# Substitutions in a nanobody against a Mesorhizobium head decoration protein

The target, a head decoration protein from Mesorhizobium: MTDFVRTFRPNGDDGERVPLDQVGLLATPQIEVVSATAYALTKDHHGKILDFTAASAVTLTVPAGLPSDFICGISQGGAGQVTLTASGVTIGEPDDQLSTAAQFVLLTLMAFSADIFRLYGRTA

The starting nanobody, numbered sequentially along the chain like the target: QVQLAESGGGLVQPGGSLRLSCSASGGISRFDFVGWYRQAPGKQRELVASIVTGGGTTTNYADSVKGRFTISRDNVEKRVYLEMNNLKPEDTAVYYCNAAAGRDSYWGQGTQVTVSS

Predicted starting complex, target first:
Amino acid sequence: MTDFVRTFRPNGDDGERVPLDQVGLLATPQIEVVSATAYALTKDHHGKILDFTAASAVTLTVPAGLPSDFICGISQGGAGQVTLTASGVTIGEPDDQLSTAAQFVLLTLMAFSADIFRLYGRTA
Amino acid sequence: QVQLAESGGGLVQPGGSLRLSCSASGGISRFDFVGWYRQAPGKQRELVASIVTGGGTTTNYADSVKGRFTISRDNVEKRVYLEMNNLKPEDTAVYYCNAAAGRDSYWGQGTQVTVSS
Repeated sequence: MTDFVRTFRPNGDDGERVPLDQVGLLATPQIEVVSATAYALTKDHHGKILDFTAASAVTLTVPAGLPSDFICGISQGGAGQVTLTASGVTIGEPDDQLSTAAQFVLLTLMAFSADIFRLYGRTA
Repeated sequence: QVQLAESGGGLVQPGGSLRLSCSASGGISRFDFVGWYRQAPGKQRELVASIVTGGGTTTNYADSVKGRFTISRDNVEKRVYLEMNNLKPEDTAVYYCNAAAGRDSYWGQGTQVTVSS
């Protein structure tokens, strides 16, 4: 483990050195295409973007028991609006909206603790 | 208020079978997700089988129960069933039904399944 990258601060100054194997956030996110109109998250979706391609309305269920640091992206790739269902979890959203607002919207679902999530992005 | 009721638990030998049932006051049809969760003493609750109906019907299973458990929905009796075959001691747990739509999620009180010789 001898390779490093150099980080930069907001003002462009040199930051600290970071080992290359710790720069995981720079990796291309793995996209999983989903054509189903009803789907449920599992722990294996952690760190992925789910791209929903159905033309009809899609329901995505967030079950209890996902990792307490879970994060995923939810993309409406098709014409079908994606709406979340909370199974035994809390999903916080400023306007209590759990659906994608339009095609090509990307939402972020992020766990803040076990079974407590927040939903970010253009919701409806 | 929605009330969920589970039934069908009990004591069974290894290799045996049980059929769990879940019903809701006012019917199960208003929910787009029904899941069977289980929790053994000292362990986290885990989803073992689910059925989603929001734009079709799709079932999902935990790897540990695939091929042995079957979830189904009965439109006439408005119930969700979990048929558990070839039961093993590690299937011993309290089994909970969860029904959900949007932000609404309801749990039953649980039914004990014990697999022991």

Every structure and binding outcome here comes from prediction, and nothing has been measured.

## 1. D32S and F33L

In the binder's CDR1, Asp32 rests against target Thr59 and Thr85, hydrogen bonding to the latter, while Phe33 lies on target Thr61 and Ser87. Shrinking both makes predicted affinity far lower, and the starting design stays. The mutant has no reliable docking position. Smaller side chains may cover these strands poorly, though the two effects cannot be separated.

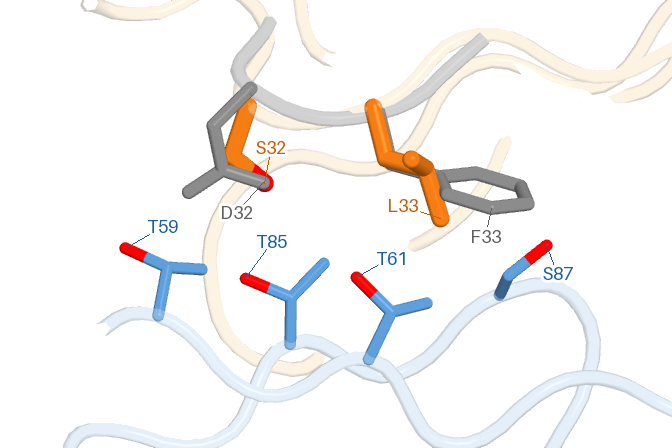
D32S and F33L overlaid on the earlier pose near target Thr59, Thr61, Thr85 and Ser87, with old side chains gray, new ones orange and target residues blue. The close-ups each come from a single predicted structure, whose polar contacts are dashed; the text goes by what most predictions agree on, which may be fewer bonds.

## 2. N98G and A100H

Binder Asn98 and Ala100, in CDR3, both touch target Ser87, and Asn98 hydrogen bonds to it. Predicted affinity is again far lower, so the pair is dropped. No convincing complex emerges. Glycine removes the bonding amide and histidine may crowd the serine; either could be responsible.

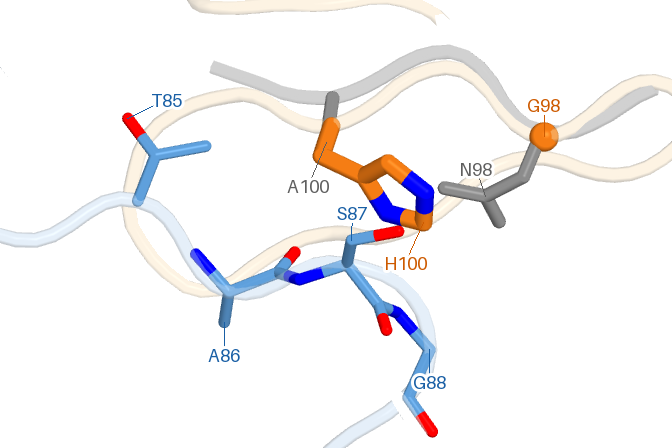
N98G and A100H overlaid on the earlier pose beside target Thr85 to Gly88.

## 3. T58Y and A101K

Binder Thr58 in CDR2 only grazes target Ala38, as binder Ala101 in CDR3 grazes target Thr85. With both replaced, predicted affinity is higher, and this becomes the best design so far. Tyr58 lies against target Ala38 and Tyr39, Lys101 remains peripheral, and binder Asp32 loses its hydrogen bond to Thr85. The ring plausibly covers surface that threonine could not reach, but lysine may also contribute.

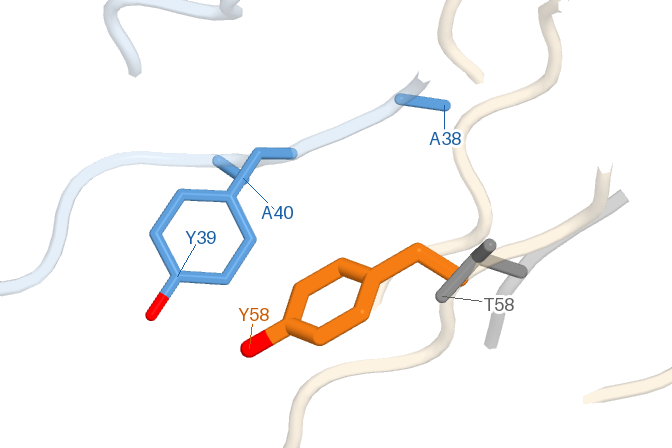
T58Y beside target Ala38, Tyr39 and Ala40.

## 4. G55D

Binder Gly55 in CDR2 hydrogen bonds through its backbone to Thr37, in a target loop. Aspartate gives higher predicted affinity and is carried forward. It keeps the backbone bond and adds contact with Thr37, while the bond from binder Asp32 to target Thr85 returns. A short polar side chain seems to suit this hydroxyl-bearing spot.

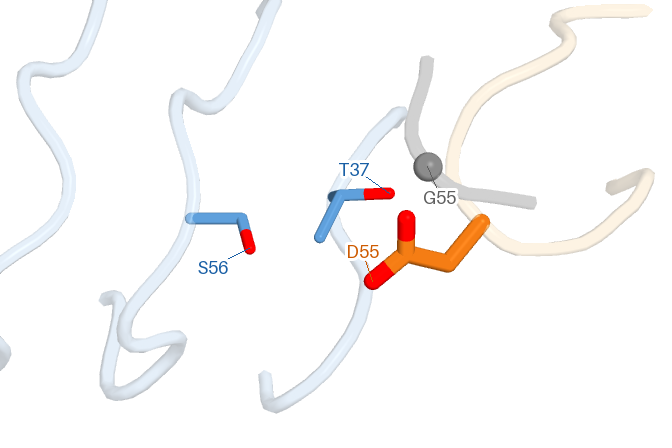
G55D near target Thr37 and Ser56.

## 5. S105E

In CDR3, binder Ser105 touches target Ser87 and hydrogen bonds to the backbone of target Gly88. The glutamate mutant has higher predicted affinity and takes over as the best design so far. Glu105 makes the same contacts, and binder Asp32 again loses its bond to target Thr85, so the contacts do not explain the gain.

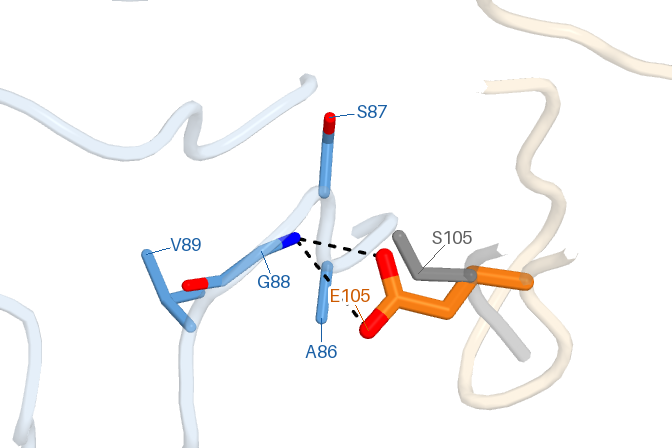
S105E beside target Ala86 to Val89.

## 6. D32N

Binder Asp32, which now rests on target Thr59 alone, is exchanged for its neutral amide. Predicted affinity falls a long way, and aspartate stays. The binder shifts on the target, leaving Asn32 without a consistent contact. Since the two side chains are nearly the same size, the charge or hydrogen-bonding pattern of aspartate probably matters. This could also account for the D32S mutant.

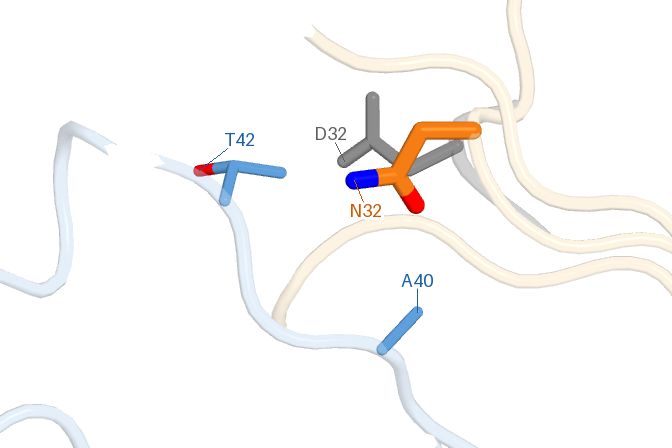
D32N near target Ala40 and Thr42, with the old binder overlaid on the new pose.

## 7. D55Y and N98L

Binder Asp55 sits against target Thr37 with backbone and side-chain hydrogen bonds, and binder Asn98 bonds to target Ser87. Substituting both leaves predicted affinity far lower, and neither is kept. The mutant cannot be placed with confidence. Leucine cannot replace the amide's bond, and tyrosine may be too bulky, but neither explanation is isolated.

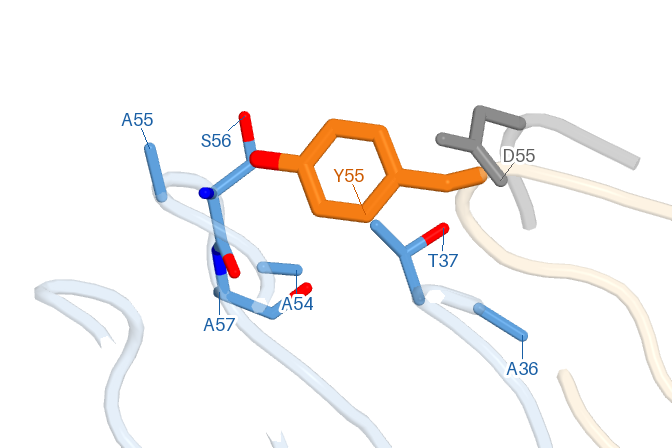
D55Y overlaid on the earlier pose near target Ala36, Thr37 and Ser56.

## 8. Y58F

In the best design so far, binder Tyr58 has settled against target Ala36. Removing its hydroxyl leaves predicted affinity about the same, and tyrosine is retained. Phe58 lies along target Ala38, Tyr39 and Ala40, and binder Asp55 gains a bond to target Ser56. Meanwhile binder Val52 and Ala100 lose touch with target Tyr39 and Ser87, respectively. The hydroxyl appears dispensable.

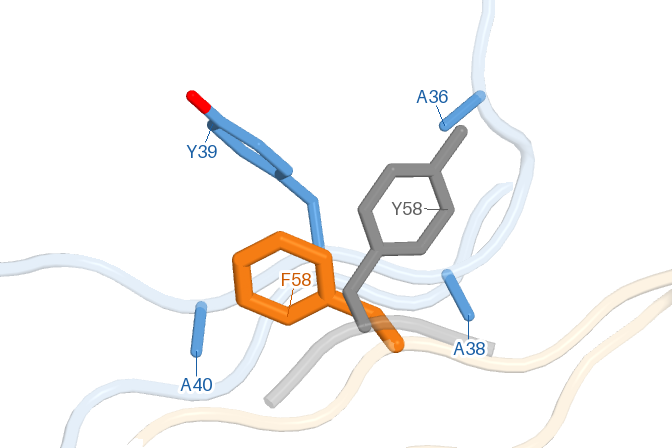
Y58F beside target Ala36, Ala38, Tyr39 and Ala40.

## 9. G102D

Binder Gly102 in CDR3 uses its backbone to hydrogen bond with target Thr85 and with the backbone of target Ala86. With aspartate here, predicted affinity is far lower, so glycine stays. The Ala86 bond disappears, and binder Arg103 loses both its bond to target Ile91 and its salt bridge to target Asp96. Binder Ala100 also leaves target Ser87, and a new bond from binder Asp55 to the target Thr37 backbone does not compensate. A side chain here probably disturbs the loop's close fit against the strand.

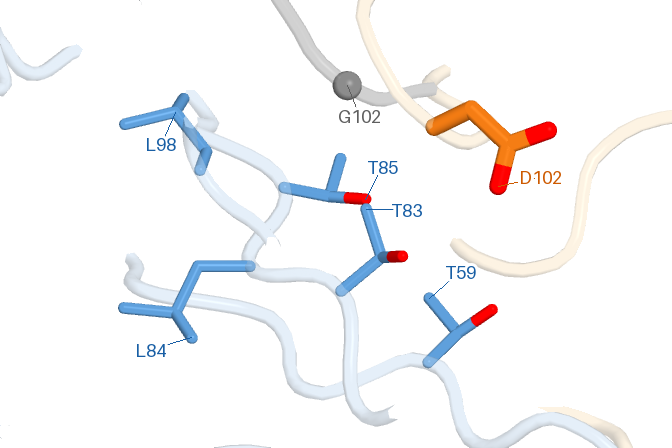
G102D near target Thr59, Leu84, Thr85 and Leu98.

## 10. G102P

The same binder glycine, bonded to target Thr85 and Ala86, now becomes proline. Far lower predicted affinity follows, with no dependable pose, and the mutant is set aside. Proline lacks a backbone NH and restricts the chain's angles. As with aspartate, the loop likely loses a fit that glycine allows.

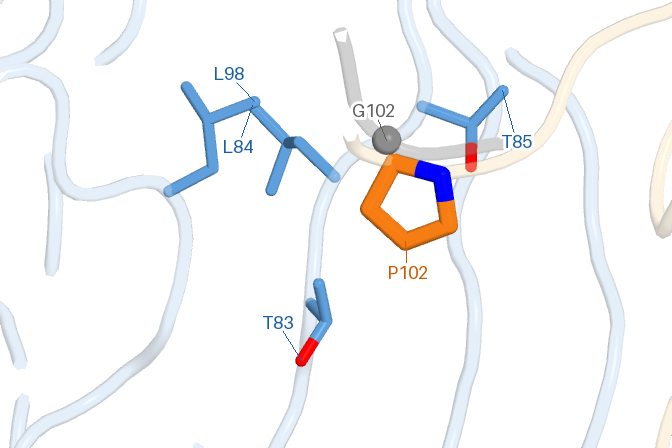
G102P overlaid on the earlier pose near target Thr83, Leu84, Thr85 and Leu98.

## 11. S50I and G56E

Neither Ser50 nor Gly56, both in the binder's CDR2, has a lasting contact with the target. Predicted affinity is higher for this mutant, which becomes the best design so far. Ile50 just brushes target Ala40, and Glu56 hydrogen bonds to target Thr37. Binder Asp55 gains a bond to target Ser56, and binder Tyr58 moves from target Ala36 onto Ala38 and Ala40. Binder Val52 and Ala100 give up their contacts with target Tyr39 and Ser87. The added bonds and reseated ring may explain the gain, but neither substitution can be credited alone.

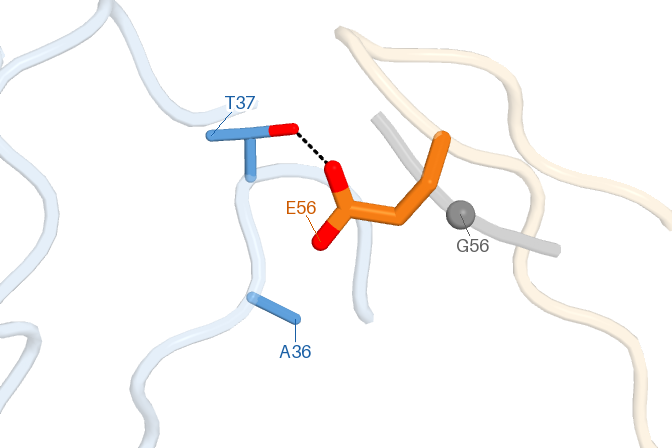
G56E beside target Ala36 and Thr37.

## 12. N98F

Binder Asn98, hydrogen bonded to target Ser87, is changed on its own to phenylalanine. Predicted affinity is far lower, and asparagine remains. No trustworthy complex is found. Glycine, leucine and phenylalanine differ widely in size, yet none can bond through its side chain, which suggests that Ser87 needs a polar partner here. Only this mutant isolates the position.

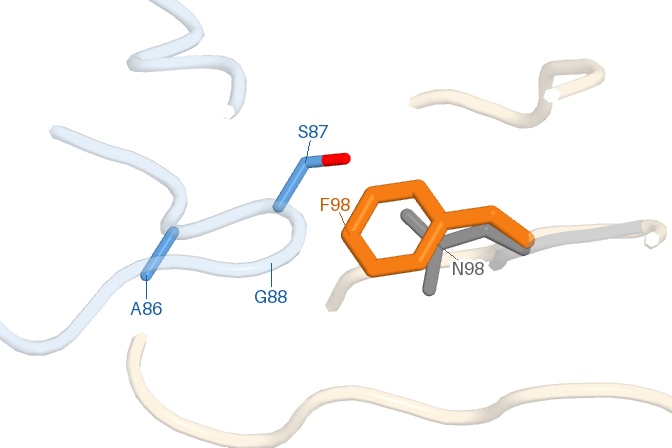
N98F overlaid on the earlier pose beside target Ala86, Ser87 and Gly88.

## 13. E56L and E105H

Binder Glu56 bonds to target Thr37, while binder Glu105 touches target Ser87 and bonds to the Gly88 backbone. Replacing both sends predicted affinity far lower, so the glutamates stay. The binding position becomes uncertain. Leucine cannot make the Thr37 bond, and histidine may fit poorly beside Gly88; the share of each is unknown.

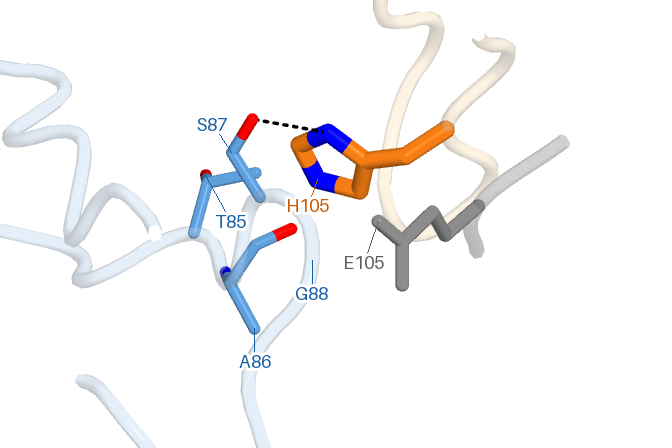
E105H beside target Thr85 to Gly88.

## 14. D55K and Y58L

Binder Asp55 bonds to target Thr37 and Ser56, and binder Tyr58 spans target Ala38, Tyr39 and Ala40. This mutant's predicted affinity is lower, and it is not carried forward. Lys55 preserves both bonds and rests against Ser56, whereas Leu58 reaches only Tyr39. Losing the broad ring is a likely cause, although the charge reversal may also count.

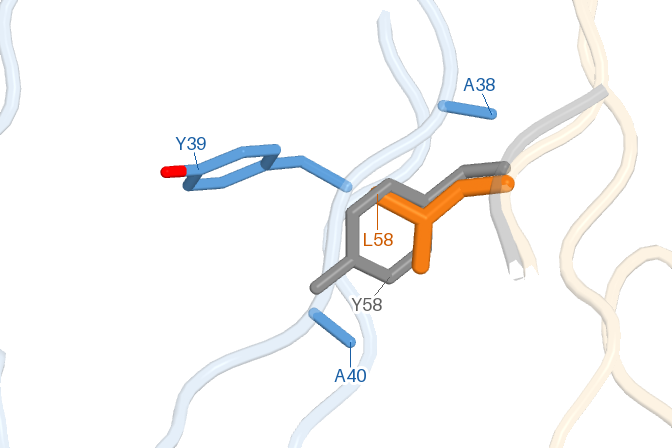
Y58L beside target Ala38, Tyr39 and Ala40.

## 15. V52L

Binder Val52 in CDR2 rests on target Ala38. Leucine, one carbon larger, gives lower predicted affinity, so valine is kept. Leu52 additionally reaches target Tyr39, binder Phe33 picks up target Thr85 and Ala86, and binder Tyr58 bonds to the target Ala40 backbone. However, Tyr58 leaves Ala38, and binder Asp55 and Glu56 lose their bonds to target Ser56 and Thr37. The extra bulk seems to displace neighbouring contacts worth more than those it adds.

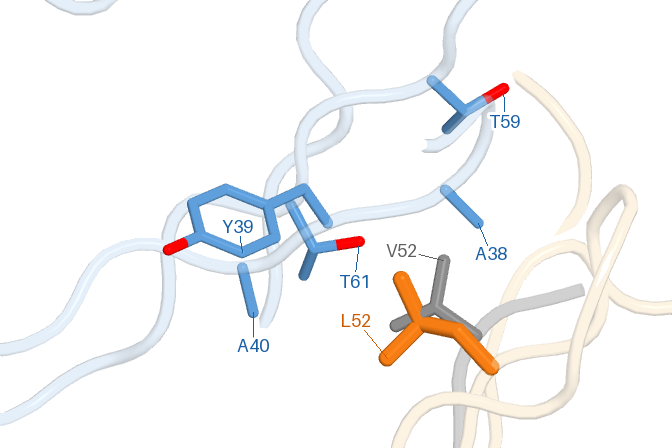
V52L near target Ala38, Tyr39, Ala40, Thr59 and Thr61.

## 16. G102P

Proline is tried again at binder Gly102, still bonded to target Thr85 and Ala86, this time with Ile50 and Glu56 present. Once more predicted affinity is far lower, and glycine stays. The mutant has no reliable pose, so the CDR2 changes apparently cannot offset a disturbed CDR3 backbone.

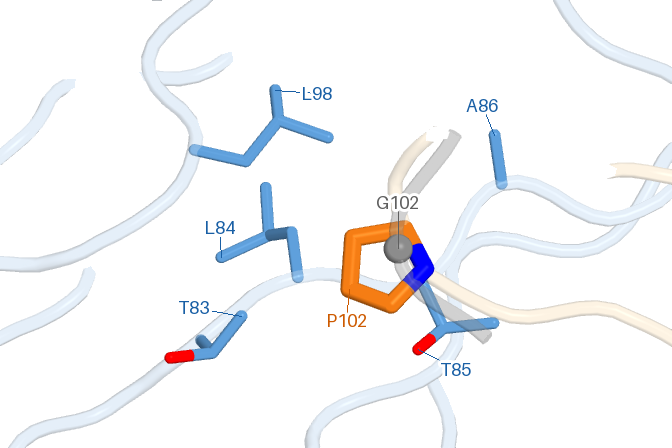
G102P overlaid on the earlier pose near target Thr83 to Ala86 and Leu98.

## 17. G102W and R103V

Next to binder Gly102 and its backbone bonds, binder Arg103 lies against target Asp96 and Leu98. It forms a salt bridge with Asp96 and bonds to the backbones of target Ile91 and Asp96. The double substitution makes predicted affinity far lower and is discarded. No credible docking remains. Valine lacks arginine's reach and charge, but tryptophan at 102 could suffice, given the other replacements of that glycine.

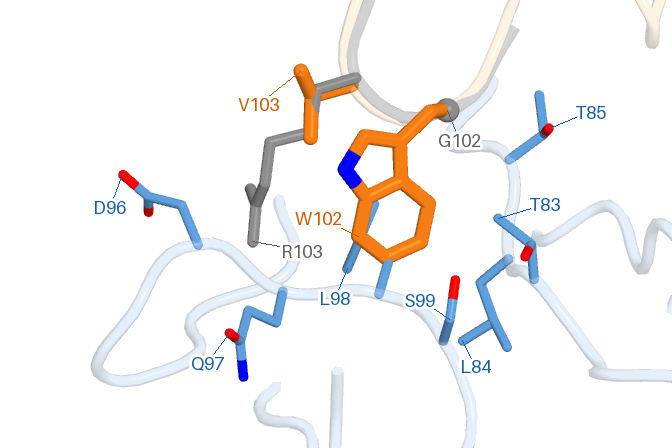
G102W and R103V overlaid on the earlier pose near target Thr85, Asp96 and Leu98.

## 18. F33Y and K101H

Binder Phe33 covers target Thr61 and Ser87, while binder Lys101 only skims target Thr85. Predicted affinity is far lower, leaving the best design so far unchanged. Tyr33 keeps the ring contacts and adds a bond to Ser87, and His101 remains peripheral. Binder Val52 gains contact with target Thr59, while binder Glu56 loses its bond to target Thr37. These modest changes do not explain so large a drop.

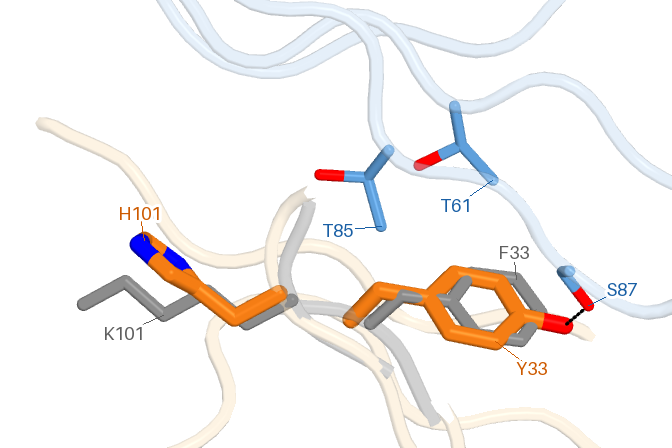
F33Y and K101H near target Thr61, Thr85 and Ser87.

## What the target wants from a binder

The best design overall is mutant 11, which carries S50I, G55D, G56E, T58Y, A101K and S105E. Its predicted affinity is far higher than that of the starting nanobody, and its interface is modelled with confidence.

Its sequence: QVQLAESGGGLVQPGGSLRLSCSASGGISRFDFVGWYRQAPGKQRELVAIIVTGDETYTNYADSVKGRFTISRDNVEKRVYLEMNNLKPEDTAVYYCNAAKGRDEYWGQGTQVTVSS

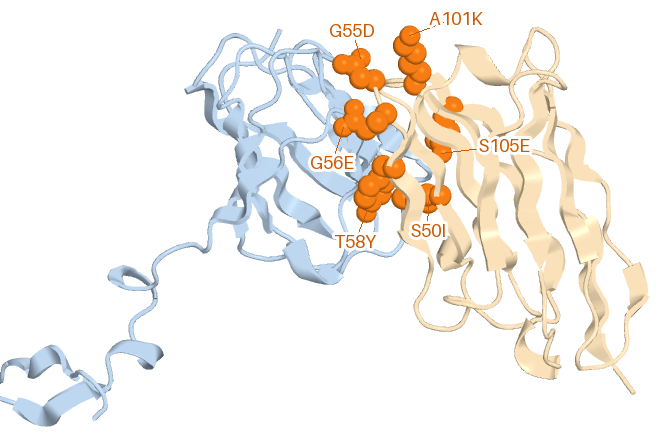
The final complex, with the target pale blue, the binder pale orange and side chains that differ from the start as orange spheres.

Along target Thr85 to Gly88, the predictions favor a close, polar fit: glycine at binder position 102 for backbone bonding, asparagine at 98 for Ser87, and glutamate at 105 beside Gly88. Binder Arg103 extends this patch to target Asp96, although it was never changed alone.

On the neighbouring strand, they favor binder Asp32 against target Thr59 and the Phe33 ring over target Thr61. In the binder's framework, Tyr37 bonds to target Ala64 and Ser87, and Leu47 touches target Pro63; neither was varied.

Around target Thr37 to Ala40, the favored binder has hydrogen-bonding acidic residues at 55 and 56, a compact valine at 52, and an aromatic ring at 58, where tyrosine and phenylalanine do about equally well. Binder Ile50 and Lys101 arrived with other substitutions and hardly contact the target, so their value is uncertain.

The predictions argue against replacing binder Gly102, neutralizing Asp32, putting a nonpolar residue at 98, enlarging Val52, or combining F33Y with K101H. An added contact is no guarantee of higher predicted affinity, especially when existing hydrogen bonds are lost in exchange.